Designing a minibinder against PduU

The binder covers a largely hydrophobic stretch of beta strands on the propanediol utilization protein PduU from Enterobacteriaceae. Bordering this surface are a helix, a loop bearing phenylalanine and threonine, and the end of the target chain.

The target sequence is: MKPCGDRWWRDNGKTTDNGSHDSGIRAGKQVTLAHLIANPGKDLFKKLGLQDAVSAIGILTITPSEASIIACDIATKSGAVEIGFLDRFTGAVVLTGDVSAVEYALKQVTRTLGEMMQFTTCSITRT

The starting binder, a helical protein of 65 residues, is: SIEELKAAMEVFRKESLAKLKGGDEEAEKNGDKELKAIVKQAKKYFRMIMKIFAIALQQALEANQ

A model of the two together, with the target as the first chain:
């Protein structure tokens, strides 16, 4: 038995596409934030429950939220990063690792989603 | 680029609050125990993300000092 979500998205794509493609980006596939926190302060680790200091934290927010699963797969296959957590309901992914590894993972996620799956992407921001 | 980060964070905040509210309402209306648990966990992660955003913004402001 298929979830209601499969039927909903299939029917929606059939009934609405031909008239309004120009504005589909607002409801379409998008990486809405890609952010790198380089060398976070020790207080950040404590507030997040992280035991060890990490060199970087990466943050992705993705629409539709289900695509966050794909982003996690791309990120972990791209290098030595770990998933801090994945929230499939809101589409958020938190990555940890060294700065170069997290930066590369963020780039690979945005590139792959943009080029292979036609997501609208954003610049990677860093602090 | 602090402004870009803040704008993206605000978009995520607004969209997530709407999804969380809608998820709660749907779970209560339909008696959907699984969705209720999903929304509960998503609220926990949302609070963690907001803390991460706040700290990222604080670090950005301190680096500009």
């Amino acid at each position: 038995m298929k979830p209601c979500g499969d039927r909903w998205w299939r029917d929606n794509g059939k009934t609405t596409d031909n008239g309004s493609h120009d504005s589909g980006i607002r409801a379409g596939k998008q990486v809405t934030l890609a952010h790198l926190i380089a060398n976070p302060g020790k207080d950040l680790f404590k507030k997040l429950g992280l035991q060890d200091a990490v060199s970087a934290i990466g943050i992705l927010t993705i629409t539709p939220s289900e695509a966050s699963i794909i982003a996690c797969d791309i990120a972990t296959k791209s290098g030595a990063v770990e998933i801090g957590f994945l929230d499939r309901f809101t589409g958020a992914v938190v990555l940890t690792g060294d700065v170069s590894a997290v930066e590369y993972a963020l780039k690979q996620v945005t590139r792959t989603l943009g080029e292979m799956m036609q997501f609208t992407t954003c610049s990677i921001t860093r602090t | 680029s602090i402004e870009e980060l803040k704008a993206a964070m605000e978009v995520f905040r607004k969209e997530s609050l709407a999804k969380l509210k809608g998820g709660d309402e749907e779970a209560e209306k339909n008696g959907d125990k699984e969705l209720k648990a999903i929304v509960k966990q998503a609220k926990k992660y949302f609070r963690m993300i907001m803390k991460i955003f706040a700290i990222a913004l604080q670090q950005a402001l301190e680096a500009n000092q």

All structures and binding effects described here are model predictions, and none is an experimental finding. Each design is made from, and compared with, the best one so far, called the reference.

1. What does Y45F do in the binder's second helix? This design is predicted to bind much more weakly, so the starting binder remains the reference. Both rings rest against the target's Phe85 and Asp87, and the contacts alone do not explain the loss. Removing the hydroxyl may leave the charged Asp87 with a less suitable neighbor.

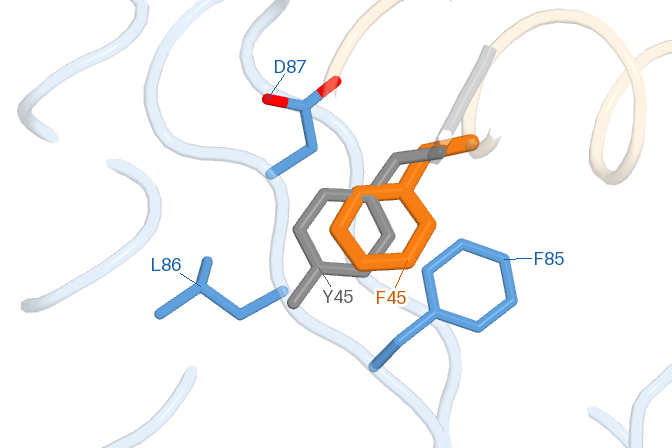
Y45F is shown with the old side chain in gray, the new one in orange, and target residues Phe85, Leu86 and Asp87 in blue. Dashes in these pictures mark polar contacts in a single prediction; the discussion ignores those that don't recur across predictions.

2. How does I52T, further along that helix, fare? The modelled interaction gets far weaker, and the swap is dropped. Binder Ile52 sits among the target's Leu48, Ile59, Phe85 and Val94. Threonine keeps the first two and reaches Leu44, but loses Phe85 and Val94. A smaller, polar side chain probably fills this hydrophobic hollow poorly.

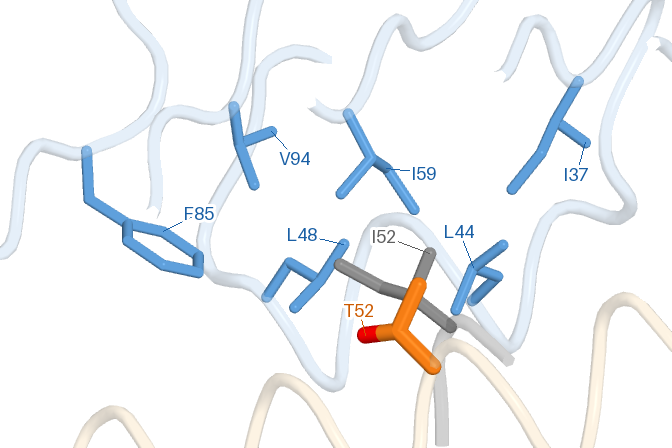
I52T appears among target residues Leu44, Leu48, Ile59, Phe85 and Val94.

3. What happens when L5Q, I55W and Q59W come together? They are expected to hurt badly and are discarded. In the reference, binder Leu5 meets target His35, Ile55 meets target Leu44, and Gln59 only grazes the region around target Gly41. The variant cannot be placed reliably. Two tryptophans might crowd the second helix's end, but no single swap can be blamed.

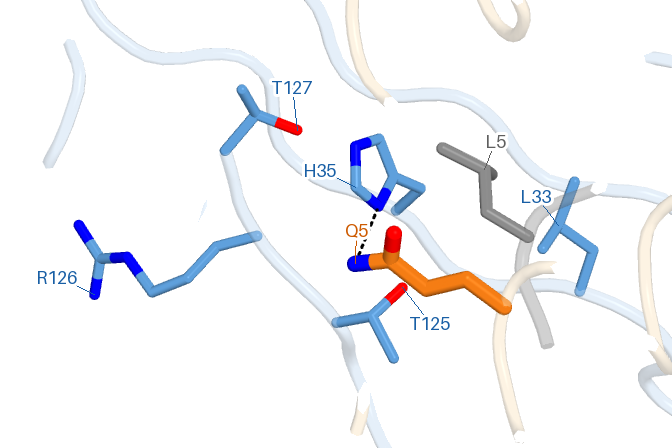
L5Q is drawn near target residues Leu33, His35 and Thr127.

4. What follows from S16I in the first helix? The design is predicted to bind much more tightly and becomes the reference. Like serine, isoleucine touches target Thr90, but it plausibly buries more nonpolar surface there. Elsewhere, the binder's Ser1 and Glu4 gain hydrogen bonds to the backbone of target Arg126, and Glu4 meets Thr125. Binder Ala8 leaves target Leu33, and binder Phe12 leaves Thr90 and Ala92, suggesting that the whole helix settles differently.

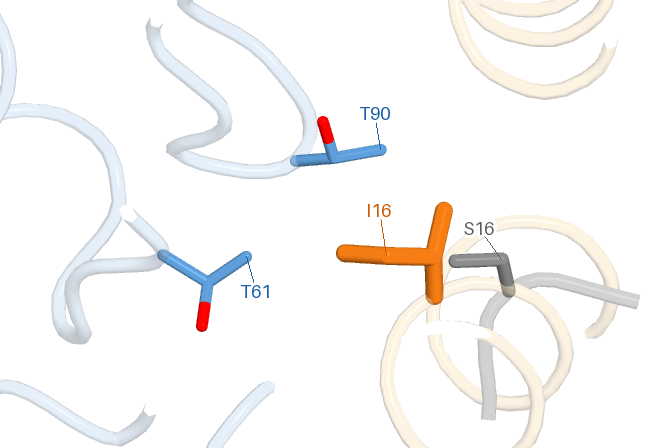
S16I is shown beside target residues Thr61 and Thr90.

5. How does the first helix take K19Y? The swap is predicted to diminish binding, so lysine stays. Both side chains touch target Thr90 and hydrogen-bond to Thr63, but only lysine also bonds to the Thr90 backbone. Binder Glu15 loses its bond to Thr63 too, and binder Leu20 parts from Thr90. Flexible lysine may reach these polar groups more easily than a rigid ring.

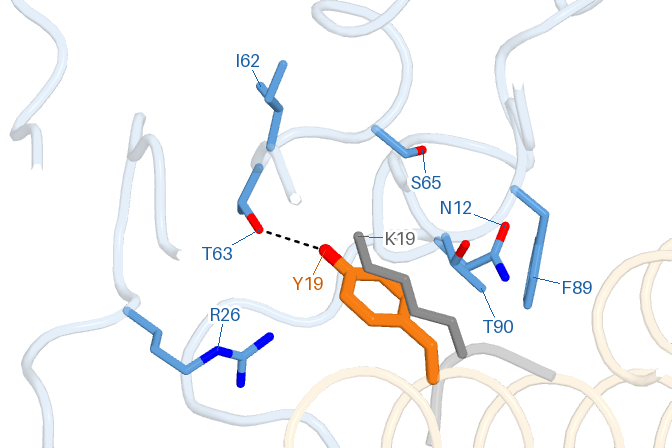
K19Y appears with target residues Thr63, Ser65, Phe89 and Thr90.

6. What about K19L combined with F53N and Q59M? Predicted binding is far worse, and none is kept. There is no dependable model of the new contacts. Leucine cannot make the hydrogen bonds of binder Lys19 to target Thr63 and Thr90, nor methionine that of Gln59 to target Gly41, while asparagine removes a ring lying against target His35 and Ile59. Any of these losses could contribute.

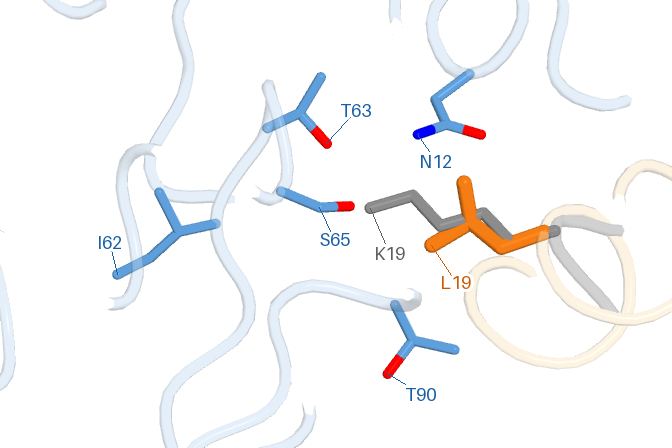
K19L is overlaid on the earlier design's pose, near target residues Thr63, Ser65 and Thr90.

7. What does L5N change, near the start of the first helix? The modelled interaction gets stronger, making this the reference. Leucine touches the target's His35 and Thr127, whereas asparagine gives up His35 and adds a hydrogen bond to Thr127. A short polar side chain seems well matched to this last residue of the target chain.

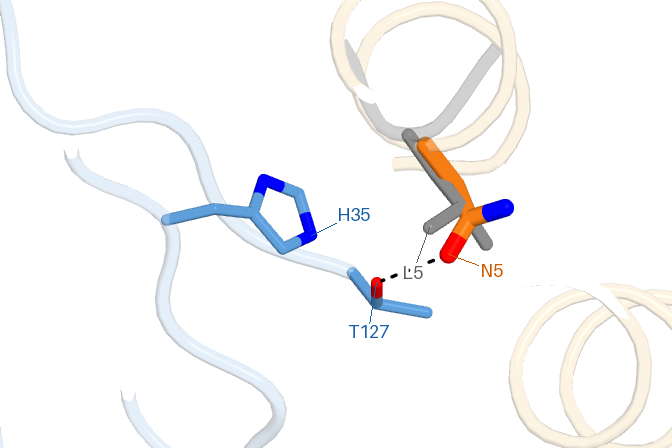
L5N is drawn with target residues His35 and Thr127.

8. How do E4I, D32Y and E34G act together? The design is predicted to bind far more weakly and is set aside. Its position on the target is uncertain. Isoleucine cannot reproduce the hydrogen bond from binder Glu4 to the backbone of target Arg126. The binder's Asp32, in a loop, and Glu34 have no lasting target contacts, though glycine might destabilize the second helix. These effects cannot be separated.

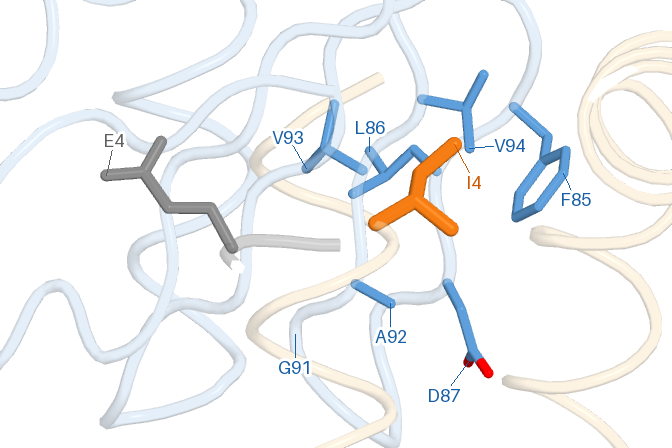
E4I is overlaid on the earlier design's pose, with target residues including Phe85, Asp87, Ala92 and Val94.

9. What comes of V11H, Y45H and A56T? Together they are expected to help, and all three enter the reference. Binder His11 keeps contact with target Leu33 and adds a hydrogen bond to the Thr32 backbone. Binder His45 stays against target Phe85 and Asp87, now hydrogen-bonding to the latter, and Thr56 touches target Ile37 as alanine does. The new bonds may outweigh the lost links from binder Phe12, Glu15 and Lys19 to target Leu33, Thr63 and Ser65, respectively, but no swap earns the credit alone.

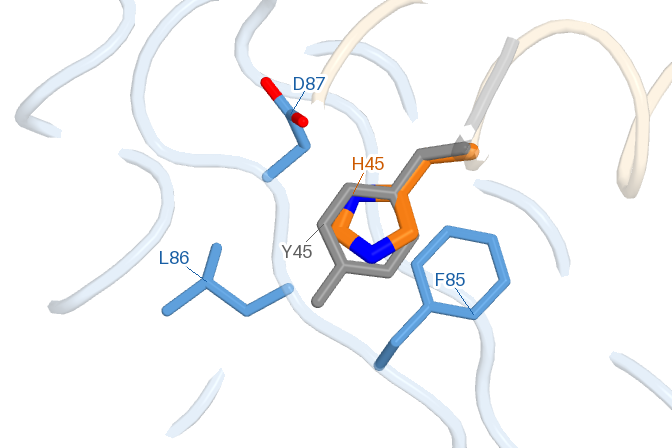
Y45H is shown against target residues Phe85, Leu86 and Asp87.

10. What is the effect of F53Y in the second helix? It is predicted to bind worse, so phenylalanine stays. Tyrosine keeps target His35 but loses Ile59, perhaps because its hydroxyl is awkward in a nonpolar spot. The binder's Ser1 and Glu4 also let go of the target's terminal strand. New hydrogen bonds from binder Asn5 and Lys51 to the target backbone apparently do not compensate.

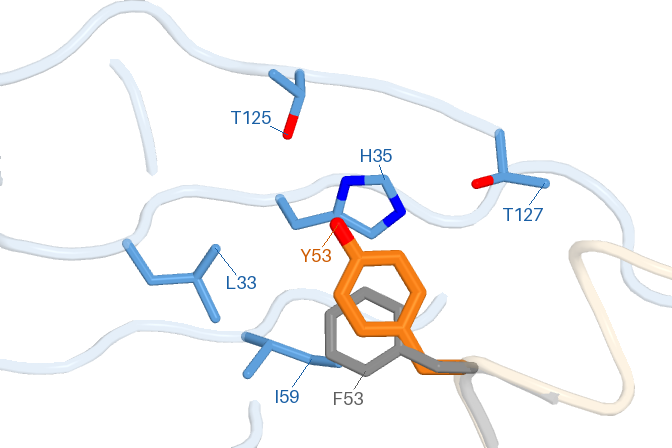
F53Y appears near target residues Leu33, His35 and Ile59.

11. And F53D at the same position? This swap is predicted to diminish binding sharply and is not kept. The model finds no trustworthy arrangement for the complex. A likely reason is that aspartate removes the ring covering target His35 and Ile59 and brings a charge to a largely hydrophobic surface.

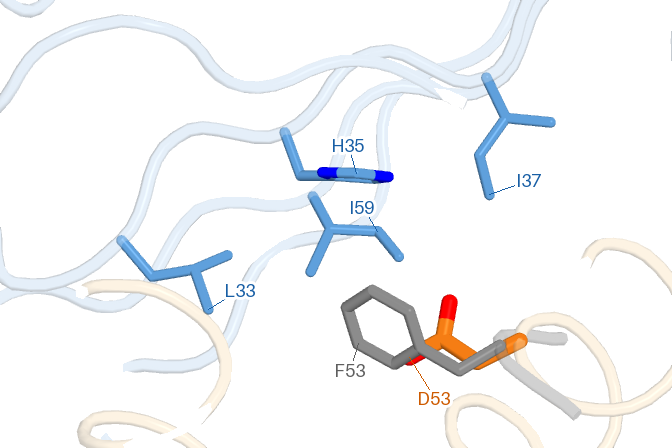
F53D is overlaid on the earlier design's pose, beside target residues Leu33, His35, Ile37 and Ile59.

12. What does A42S do in the second helix? Predicted binding is about the same, and the reference keeps alanine. Binder Ala42 lies against target Phe89, while serine instead hydrogen-bonds to target Asp87. A small nonpolar contact seems to be traded for a polar one of similar worth.

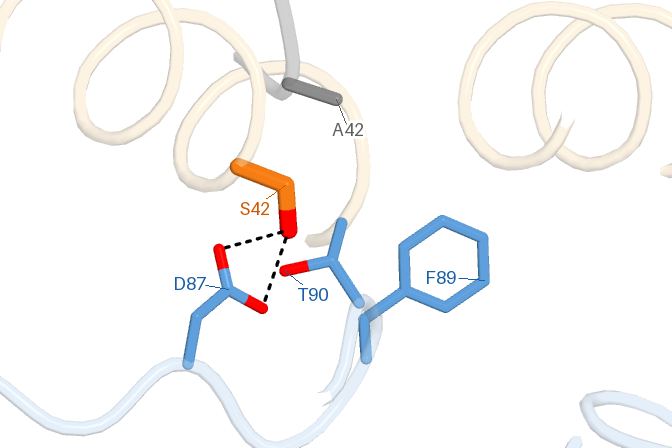
A42S is drawn with target residues Asp87, Phe89 and Thr90.

13. How does E4Q affect the binder? The modelled interaction is essentially unchanged, and the swap is not adopted. Glutamine, like glutamate, touches target Thr125 and hydrogen-bonds to the Arg126 backbone, while binder Phe12 regains target Leu33. The negative charge at position 4 therefore appears dispensable.

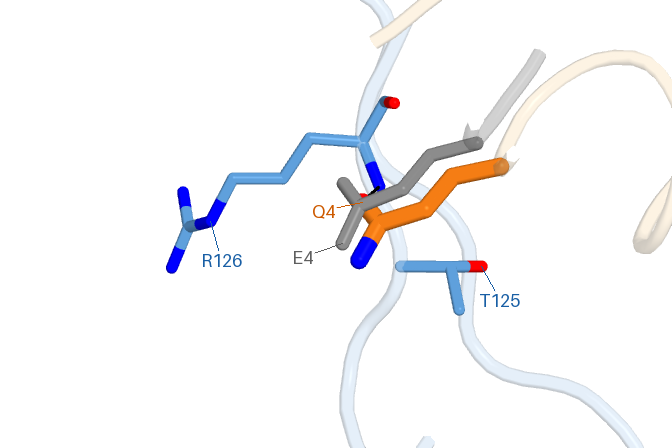
E4Q is shown next to target residues Thr125 and Arg126.

14. Where do H11F, K29R and K44R lead? The design is expected to bind about as well as the reference, which stands. Binder Phe11 lacks histidine's hydrogen bond to the target Thr32 backbone but leans on both Thr32 and Leu33, possibly an even exchange. Binder positions 29 and 44 keep their positive charge and make no persistent target contact before or after.

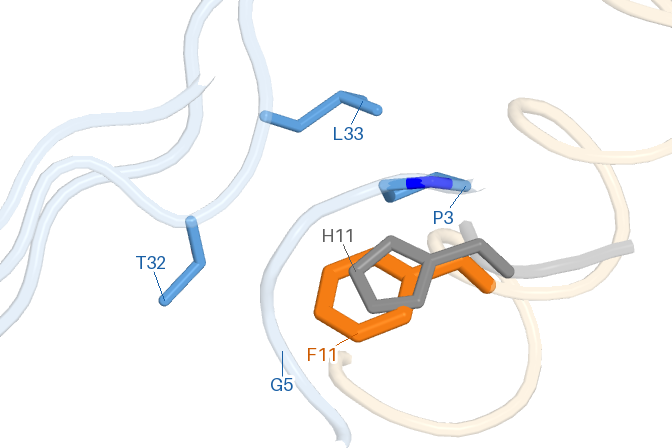
H11F appears with target residues Pro3, Gly5, Thr32 and Leu33.

15. What results from E4W, I16H and K51W? The set is expected to hurt and is dropped. Binder Trp4 retains target Thr125 but loses the bond to Arg126. Binder His16 stays on target Thr90, reaches Ala92 and hydrogen-bonds to Thr61, while Trp51 adds target Lys47 to its Leu48 contact. However, binder Phe12 and Glu15 lose Thr61, and Lys19 loses its bond to target Thr63. The newcomers may displace better interactions, though their individual roles are unresolved.

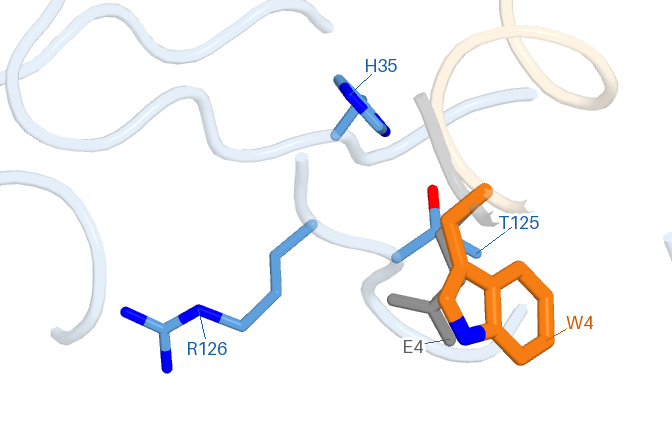
E4W is drawn near target residues His35, Thr125 and Arg126.

16. How does A42F compare with the reference? The modelled interaction becomes much weaker, so alanine remains. The new ring touches both Asp87 and Phe89 of the target, but binder Leu35 loses its own contact with Phe89. Extra bulk probably disturbs how this target loop nestles against the second helix.

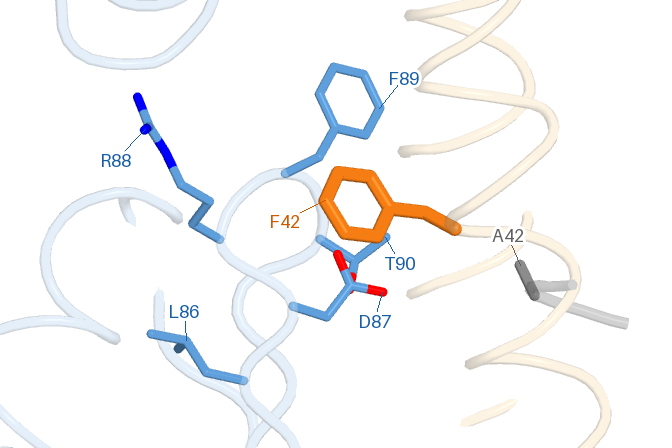
A42F is shown beside target residues Asp87, Arg88, Phe89 and Thr90.

17. What does A42I do there? It is predicted to bind far worse and is discarded. Isoleucine meets target Phe89 and Thr90, yet binder Leu35 again loses Phe89. Binder Glu15 also stops resting on target Thr32, and Lys19 loses its bond to target Thr63. Since serine is tolerated and both larger residues are not, size appears to be the constraint.

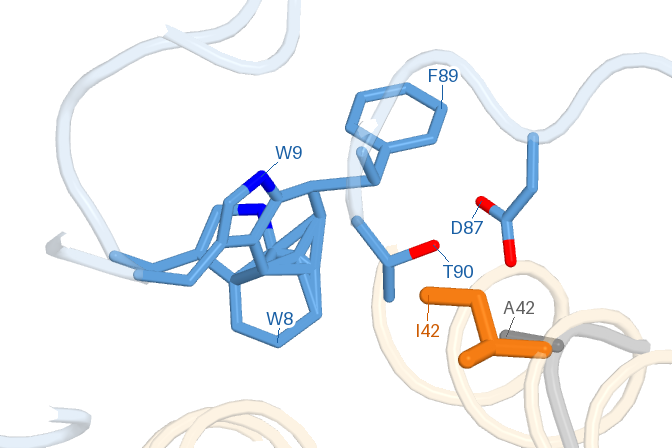
A42I is shown with the old binder overlaid on the new pose, near target residues Asp87, Phe89 and Thr90.

18. What happens with Q59E, late in the second helix? Predicted binding hardly changes, and glutamine stays. Either side chain hydrogen-bonds to the backbone of target Gly41, although glutamate no longer nestles against that residue. Keeping the bond may be enough at this edge of the interface.

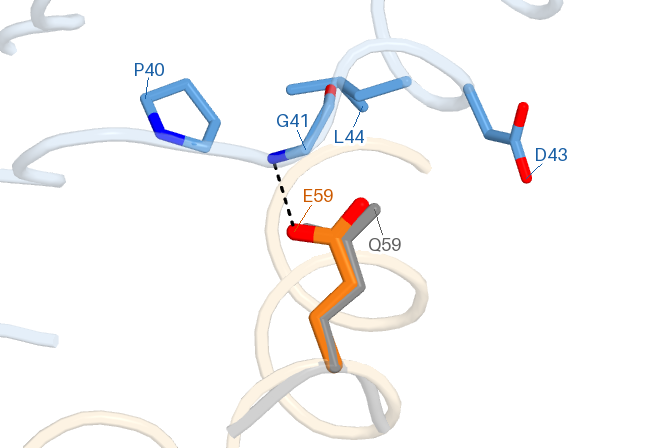
Q59E appears with target residues Pro40, Gly41, Asp43 and Leu44.

19. How does F53L fare? The design is predicted to bind more weakly, leaving the reference in place. Leucine still touches target His35 and Ile59, so the local contacts do not explain the result. Farther away, binder Ser1 and Glu4 lose their bonds to target Arg126, while binder Asn5 gains one. The shape of phenylalanine may help seat both helices.

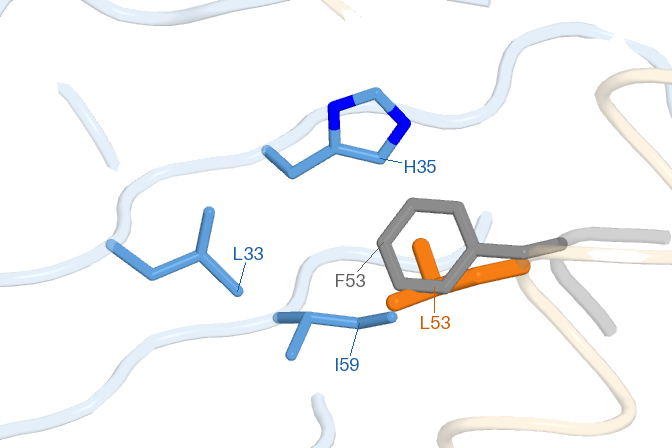
F53L is drawn among target residues Leu33, His35 and Ile59.

The best design overall is design 9, which carries L5N, V11H, S16I, Y45H and A56T and is predicted to bind much more tightly than the starting binder, with a confidently modelled interface.

Its sequence is: SIEENKAAMEHFRKEILAKLKGGDEEAEKNGDKELKAIVKQAKKHFRMIMKIFAITLQQALEANQ

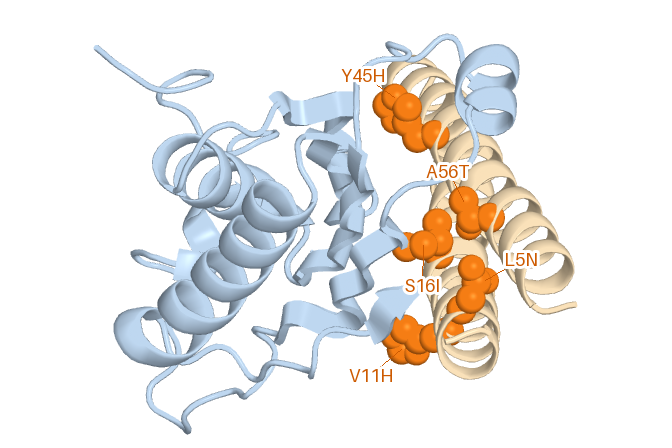
The whole final complex shows the target in pale blue and the binder in pale orange, with side chains that differ from the start as orange spheres.

What does this target want from a binder? The predictions favor a hydrophobic center on the second helix, where binder Met48, Ile49, Ile52 and Phe53 cover the target's His35, Leu48, Ile59, Phe85 and Val94. Isoleucine is preferred to threonine at position 52, and phenylalanine to every alternative tried at 53. Binder Leu35, Ile38 and Val39 gather around target Phe89, with room for only a small residue, alanine or serine, at 42. Position 45 seems to want a ring with a polar group beside target Asp87.

On the first helix, the predictions favor isoleucine at 16 against target Thr90, lysine at 19 bonding to target Thr63 and Thr90, and asparagine at 5 bonding to target Thr127. At the edges, binder positions 4 and 59 accept either glutamate or glutamine, which preserve hydrogen bonds to the target backbone. The swaps to avoid, by these predictions, are those that put polar groups in the hydrophobic center, add bulk at 42, strip the polar group from 45, or cost Lys19 its hydrogen bonds.